Q: The target is a Roadblock/LAMTOR2 domain-containing protein.

Target sequence: MSSKTEMLNELLLDLSRASQGNVEASAVISKSQGLTICSHYPEGTDENLVPDEDVIAGRSTQIQEATRKVFKQLKRGPLVRMLIEGETGYVIICDAGADAILAVLTTKRANIGYMFFMMTRIAKRIEKVLS

Starting minibinder: MREVELSEEERRRLLSILLSDPSIKAEIFFDNRGRPNVAFQPPDGDDDDIDNVLAVISTDQDGNTVYFVSEEVLEEVREAQ

Here is the predicted structure of the unmutated complex.
Amino acid sequence: MSSKTEMLNELLLDLSRASQGNVEASAVISKSQGLTICSHYPEGTDENLVPDEDVIAGRSTQIQEATRKVFKQLKRGPLVRMLIEGETGYVIICDAGADAILAVLTTKRANIGYMFFMMTRIAKRIEKVLS
Amino acid sequence: MREVELSEEERRRLLSILLSDPSIKAEIFFDNRGRPNVAFQPPDGDDDDIDNVLAVISTDQDGNTVYFVSEEVLEEVREAQ
């Protein structure tokens, strides 16, 4: 019998495998608590390039909340997804149901279309696990 | 699924498999620059399941066509002719 945490870990592992080395970290985060529900760091991840899970959780929650307010004020509708380009990679953030966030840190070489596809499906599965 | 390198013949076989069965669903989606992608899904199963996908024909950041293919479909593409 798999716990919810084990099911979420499997989903993050699947996302990492599908990316073929372009996911550097991923996390499922509680919006209300700003805390990590689970996270995944692929084997061989450079700790100097990828933050701890509590940093990912806190900063992802903060930026998504701020961006949602901006979208409301600019009348752009509900926030669907954030793609944030950094010098060394991307941060991609989307909702996974009412209280969860899926956050993924990728290399600069990630296939963005495929990442959007995978994350949309994984986020819906996360919502089902947590519902 | 995984990204695979396909010969010209393998690409033709992949398209034959995906396009000859009208029950296979196709979903078009785009990346941040509007580059097209097509996901091919079986008629049955959970549409939200990442494993419920036969193939994705994608456009990478350089504009190249790349192929993500499920293991089951890949085996069929590579069977002897």

A: Every structure and binding effect discussed here comes from a computational prediction, not a measurement.

Q: The first variant is Asn32His, at a binder loop residue resting against the target's Leu83, Ile112 and Phe116. How does it fare?

A: It performs about as well in silico as the starting design, which remains the baseline. His32 touches the same residues, suggesting that this hydrophobic patch accepts a ring as readily as an amide.

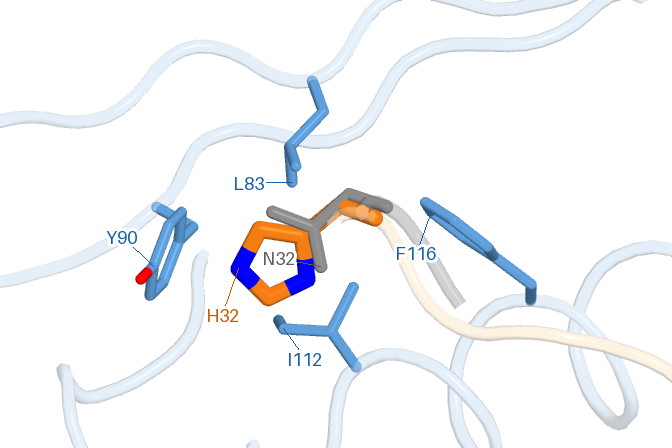
Asn32His, with the old side chain gray, the new one orange, and target residues Leu83, Tyr90, Ile112 and Phe116 blue. Only one of the repeated predictions is pictured each time, with dashes for its possible hydrogen bonds; the text goes by what most predictions agree on, which may be fewer bonds.

Q: What about Asn32Ser with Gln41Ser and Phe68Lys? In the binder's strands, Gln41 hydrogen-bonds to target Arg121, and Phe68 lies against target Asn111 and Tyr114.

A: This variant greatly underperforms in silico, and no reliable binding arrangement emerges. Losing the aromatic surface of Phe68 could matter, but the substitutions cannot be judged separately.

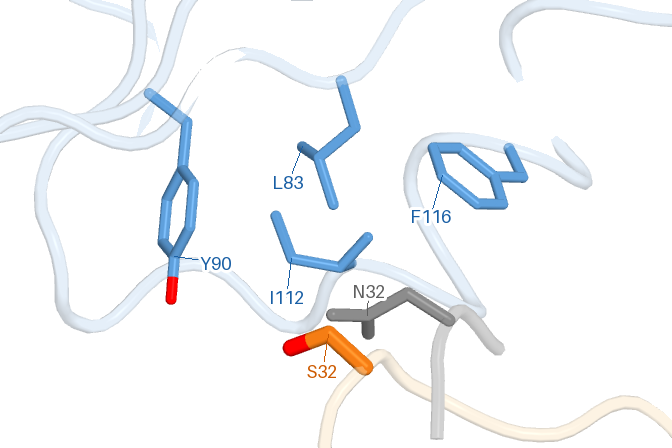
Asn32Ser beside target Leu83, Tyr90, Ile112 and Phe116.

Q: Ser58, in the binder's third strand, hydrogen-bonds to target Asn111. What does Ser58Ala do?

A: It underperforms the baseline by a wide margin. Alanine only grazes Asn111, and binder Asp31 loses contact with target Ile112. The backbone of binder Thr59 gains a hydrogen bond to Asn111, which apparently cannot replace the hydroxyl in this design.

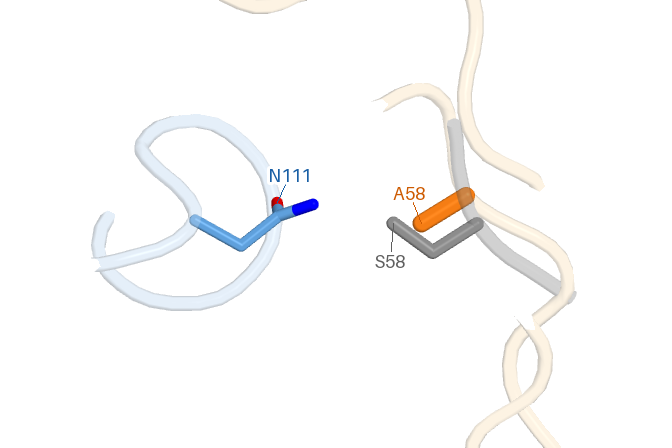
Ser58Ala next to target Asn111.

Q: Its neighbor Asp60 makes only faint contact with target Asn111. And Asp60Ile?

A: In silico, it underperforms severely, leaving the binder's placement uncertain. So faint a contact does not explain the loss.

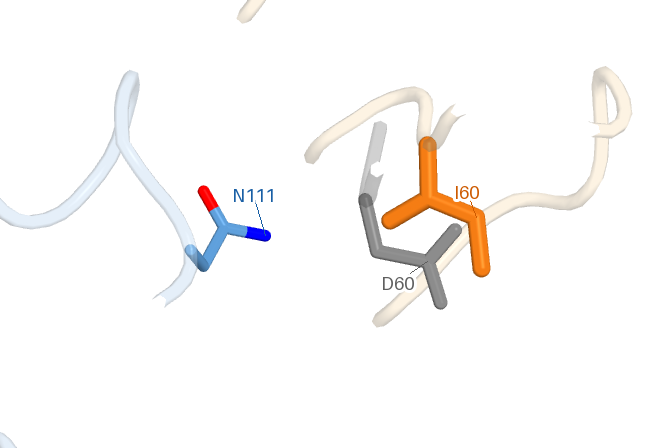
Asp60Ile with target Asn111.

Q: Binder loop residue Gln61 hydrogen-bonds to the target's Tyr90 and the backbone of its Lys108 and Ala110. How does Gln61Asp compare?

A: It underperforms in silico. Asp61 merely brushes Tyr90 and Lys108, probably because aspartate is shorter and lacks the amide that can donate hydrogen bonds to backbone carbonyls.

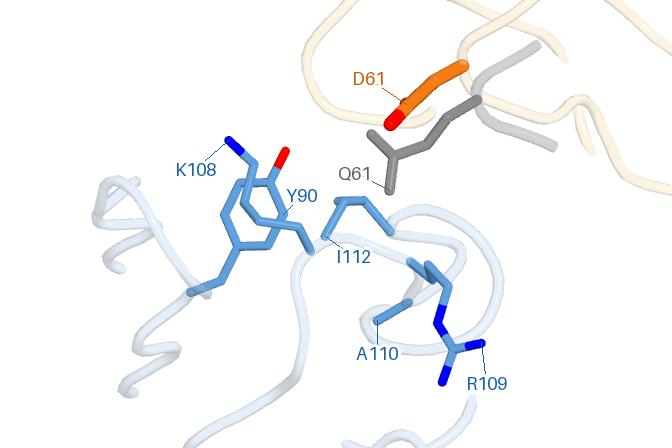
Gln61Asp among target Tyr90, Lys108, Arg109, Ala110 and Ile112.

Q: Suppose Gln61Asp comes with Asp31Gln, at a first-strand position touching target Ile112?

A: The pair also underperforms the baseline. Asp61 hydrogen-bonds to target Tyr90, while Gln31 has no lasting partner. Binder Phe30 gains contact with target Phe116, but binder Glu27 loses its salt bridge to target Arg121, and binder Asn32 leaves target Leu83 and Ile112. The rearrangement seems to cost more than it returns.

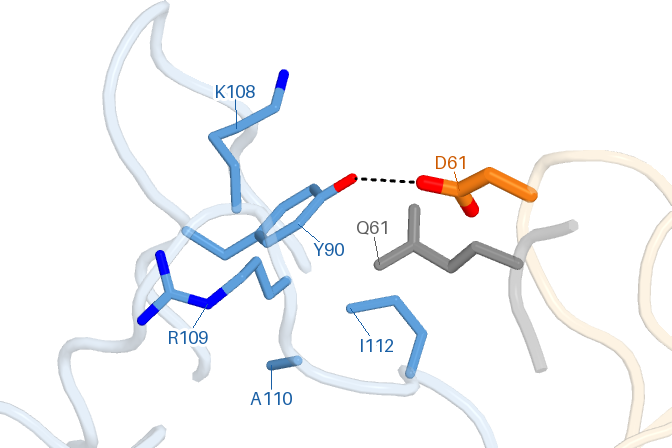
Gln61Asp in the paired variant, with target Tyr90, Lys108, Arg109, Ala110 and Ile112.

Q: Ala39, in the binder's second strand, sits against target Phe117. What happens with Ala39Gly?

A: It outperforms in silico and becomes the baseline. Gly39 hardly reaches Phe117, so added contact at this position is not the reason. Removing the methyl group may let the target's ring settle more comfortably against the surrounding binder residues.

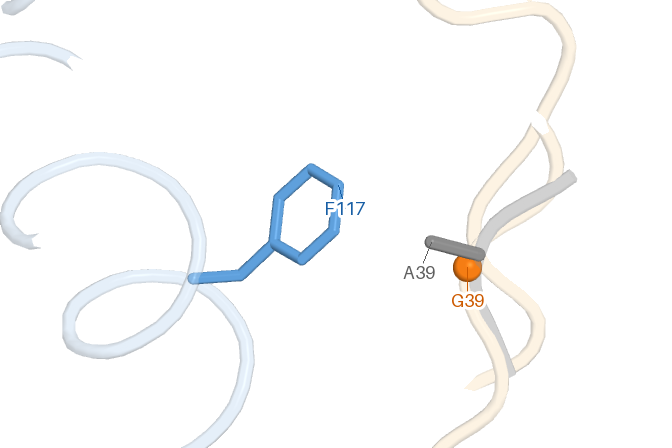
Ala39Gly facing target Phe117.

Q: Next come Ile50Gln, Asp60Leu and Gln61Phe together. Binder loop residue Ile50 contacts target Asp14, Arg121 and Ile122, while Asp60 and Gln61 have their original partners. What is predicted?

A: The variant underperforms heavily, with no dependable docked structure. Making position 50 polar and removing the amide at position 61 are both plausible costs, as is another hydrophobic replacement for Asp60, but none is isolated.

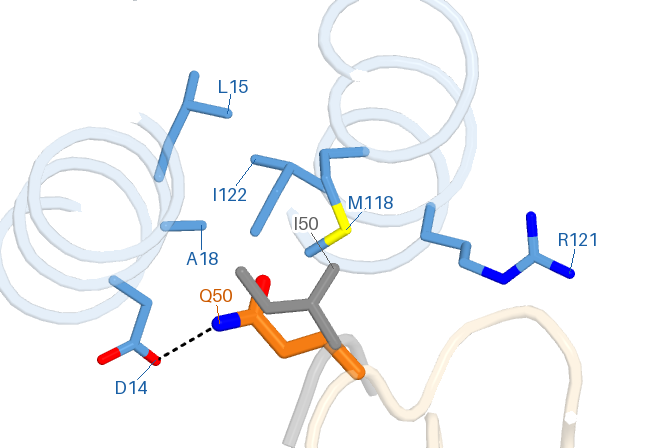
Ile50Gln amid target Asp14, Leu15, Ala18, Met118, Arg121 and Ile122.

Q: How about Asp47Gln with Asp60Gly? Binder loop residue Asp47 has a backbone hydrogen bond with target Arg121, and Asp60 still skims target Asn111.

A: The result is roughly a tie in silico, so neither is kept. Gln47 retains the bond, as expected if its side chain is not involved. Gly60 still skims Asn111, suggesting that aspartate is not essential there.

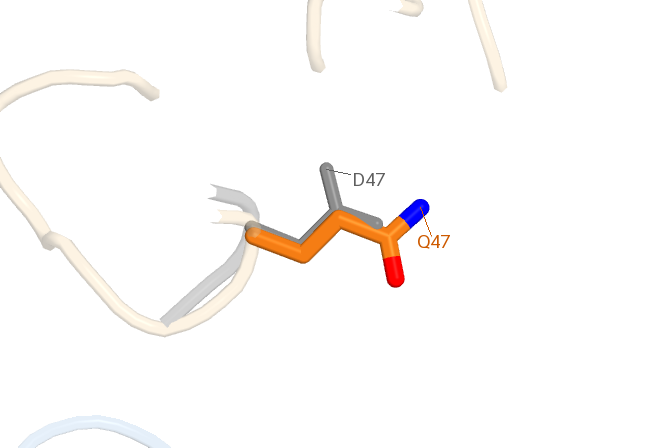
Asp47Gln, with no target residue near enough to be drawn.

Q: What of Gln41Leu, at the binder position whose amide hydrogen-bonds to target Arg121?

A: It about matches the baseline and is not carried forward. Leucine cannot make that bond and scarcely contacts Arg121, so the bond appears dispensable.

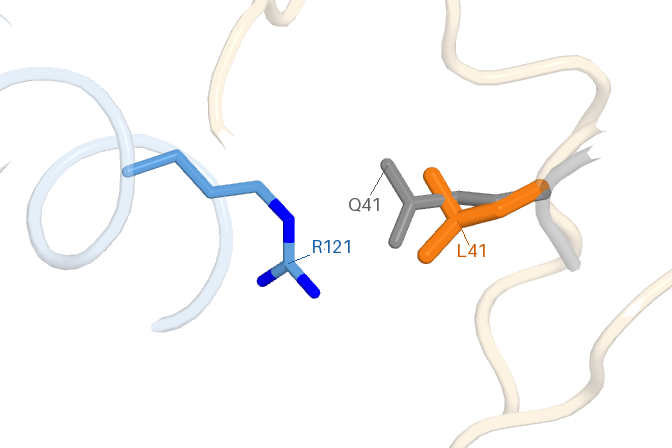
Gln41Leu near target Arg121.

Q: Binder loop residue Asp51 lies close to target Asp14, which is also negatively charged. And Asp51His?

A: This variant outperforms in silico, and His51 joins Gly39 in the baseline. Histidine both rests against Asp14 and hydrogen-bonds to it. The likely benefit is the exchange of charge repulsion for a favorable polar contact.

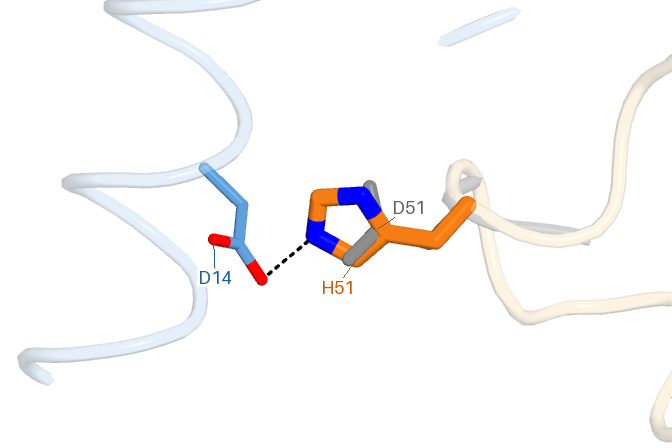
Asp51His opposite target Asp14.

Q: On this baseline, binder Ser58 still hydrogen-bonds to target Asn111. How does Ser58Ala fare here?

A: It underperforms in silico. Ala58 has little contact with Asn111, and binder Met1 loses its hold on target Tyr114. The backbone bond from binder Thr59 to Asn111 appears again, seemingly without making up the difference.

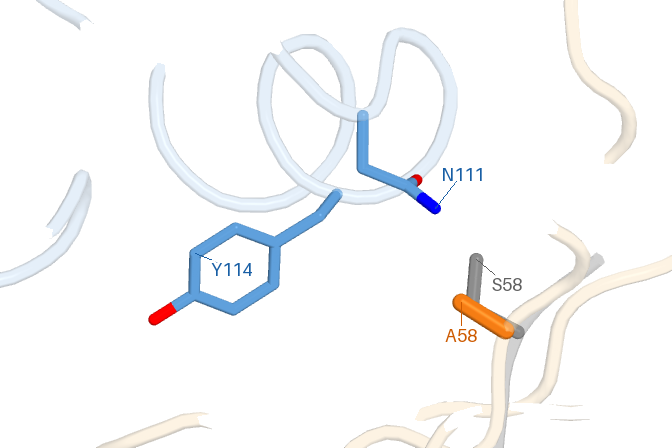
Ser58Ala with target Asn111 and Tyr114.

Q: What about Pro43Lys plus Thr59Leu? In the binder, loop residue Pro43 has no stable target contact, and third-strand Thr59 just reaches target Asn111.

A: Together they outperform the baseline, and both are kept. Lys43 also lacks a stable partner, while Leu59 makes a backbone hydrogen bond to Asn111. Binder Val53 gains contact with target Met118, though the binder's Asp31 and Asp46 lose target Ile112 and Lys128, respectively. A subtle change in backbone seating may be responsible, but neither substitution can take sole credit.

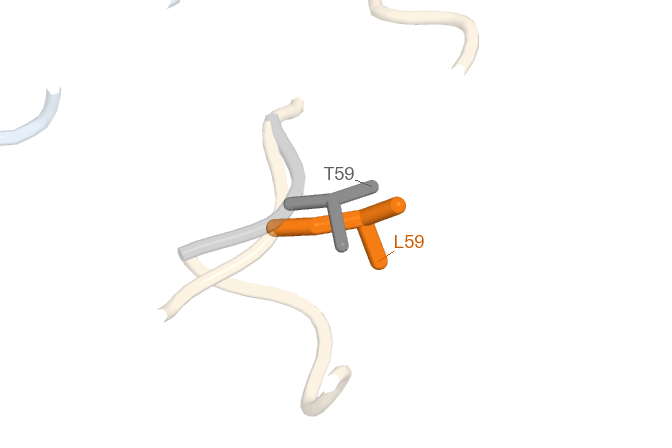
Thr59Leu, with no target residue within drawing range.

Q: Thr65, in the binder's fourth strand, has no persistent contact with the target. Does Thr65Pro change anything?

A: Performance in silico is essentially unchanged, and the baseline stands. Pro65 has no persistent contact either, which may be why it matters so little.

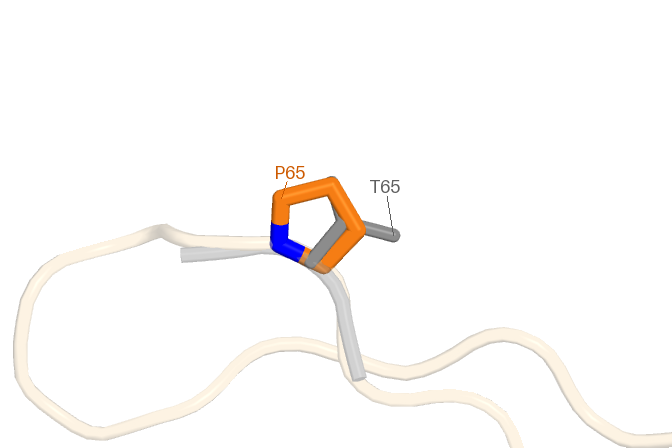
Thr65Pro, with no target residue close enough to show.

Q: And Asn32His, Gln41Leu and Thr65Pro combined? Binder Asn32 still touches target Leu83, Ile112 and Phe116, Gln41 bonds to target Arg121, and Thr65 has no partner.

A: The combination outperforms in silico and becomes the baseline. His32 covers the same patch, Leu41 lightly touches target Phe117 and Arg121, and Pro65 remains unengaged. Each was neutral alone, although the first two were assessed on earlier baselines. Small effects may add up, but the contacts offer no clear explanation.

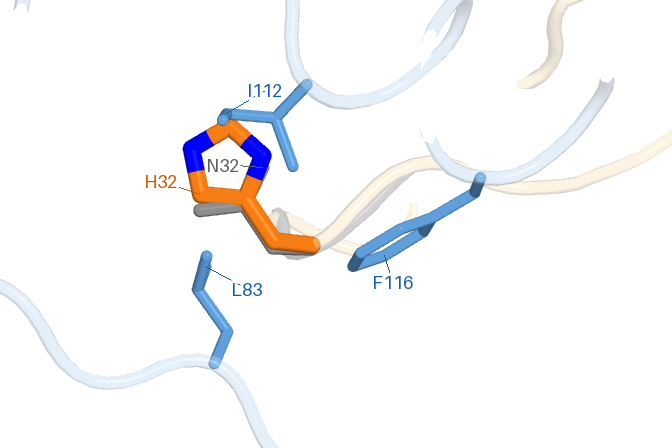
Asn32His against target Leu83, Ile112 and Phe116.

Q: What follows from Gly39Ser, Asp47Tyr and Ile50Arg? Binder Gly39 grazes target Phe117, Asp47 has its backbone bond with target Arg121, and Ile50 nestles among target Asp14, Met118, Arg121 and Ile122.

A: The variant underperforms drastically, and the binder cannot be placed with confidence. Arginine may be ill suited to a partly hydrophobic site beside Arg121, and serine may crowd Phe117, though the individual effects are unresolved.

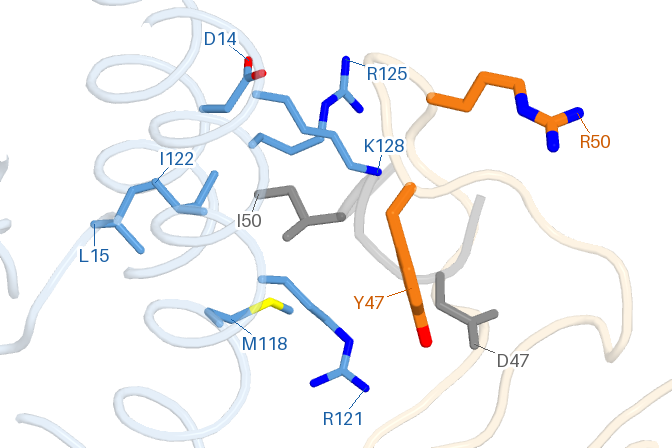
Ile50Arg and Asp47Tyr laid onto the earlier design's pose, with target Asp14, Leu15, Met118, Arg121, Ile122, Arg125 and Lys128.

Q: Val66, in the binder's fourth strand, has marginal contact with target Asn111. How does Val66Tyr do?

A: It underperforms sharply in silico. Tyr66 engages Asn111 no better, and the binder's Ser58 and Leu59 lose their hydrogen bonds to that residue. The bulky ring probably disturbs the fit of the neighboring strand.

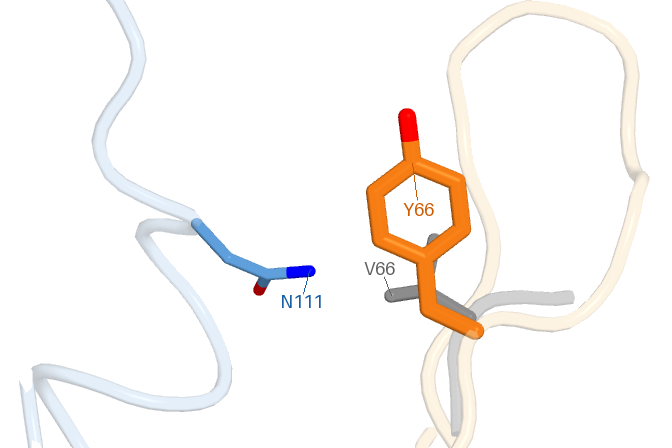
Val66Tyr beside target Asn111.

Q: What does Ser58Ala do on the present baseline, where the serine again hydrogen-bonds to target Asn111?

A: It comes out about level in silico, and serine stays. Ala58 only brushes Asn111, while binder Met1 gains contact with target Met118. The hydroxyl's value seems to depend on context, and the accumulated substitutions may make the interface less reliant on it.

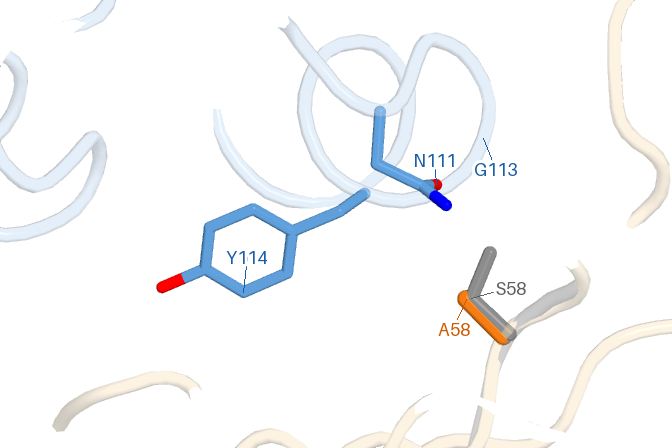
Ser58Ala with target Asn111, Gly113 and Tyr114.

Q: How about Arg11Gln, His32Phe and Asp47Pro? Arg11, in the binder's first helix, has no regular target partner, His32 lies on target Leu83, Ile112 and Phe116, and Asp47 has its backbone bond with target Arg121.

A: This set underperforms the baseline. Phe32 and Pro47 preserve those interactions, and Gln11 still has no partner, so the contacts do not account for the decline.

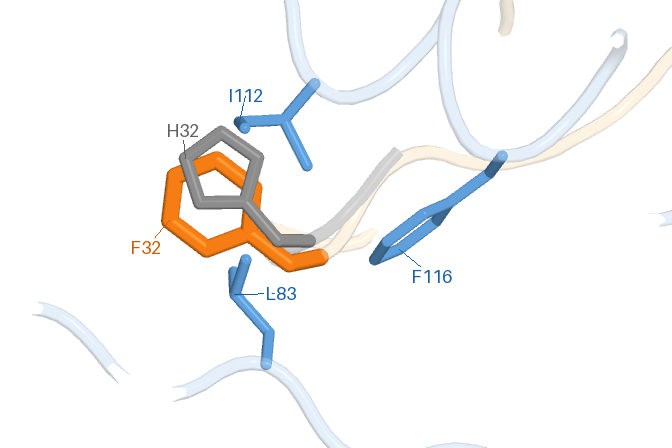
His32Phe against target Leu83, Ile112 and Phe116.

Q: Which design is best overall?

A: It is the one carrying Asn32His, Ala39Gly, Gln41Leu, Pro43Lys, Asp51His, Thr59Leu and Thr65Pro. It far outperforms the starting design in silico, and its interface is predicted with confidence.

Final sequence: MREVELSEEERRRLLSILLSDPSIKAEIFFDHRGRPNVGFLPKDGDDDDIHNVLAVISLDQDGNPVYFVSEEVLEEVREAQ

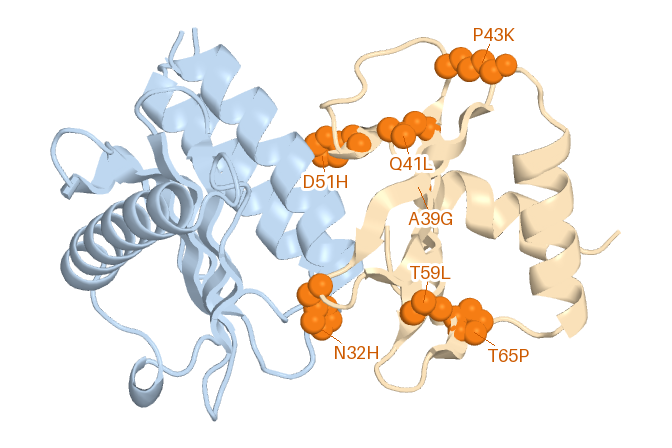
The whole final complex, with the target pale blue, the binder pale orange, and side chains that differ from the start as orange spheres.

Q: What does this target want from a binder?

A: The predictions favor hydrophobic cover for the target helix around Tyr114, Phe117, Met118 and Ile122, supplied by the binder's Met1, Phe29, Ile50, Val53, Val56 and Phe68. Glycine is favored at binder position 39, facing target Phe117, and His32 fits the target patch of Leu83, Ile112 and Phe116.

Around that core, they favor complementary polar groups. The binder's acidic Glu27, Asp46 and Asp48 pair with target Arg121, Arg125 and Lys128, respectively, and position 51 does better with a hydrogen-bond partner for target Asp14 than with another acid. Binder Ser58 and the Leu59 backbone hold target Asn111, although the serine matters less in the final design.

The predictions argue against a bulky ring at binder position 66, isoleucine at 60 and, at least in the starting design, aspartate at 61. Polar or charged replacements for Ile50 and Phe68 also look risky, though that evidence comes only from combined substitutions.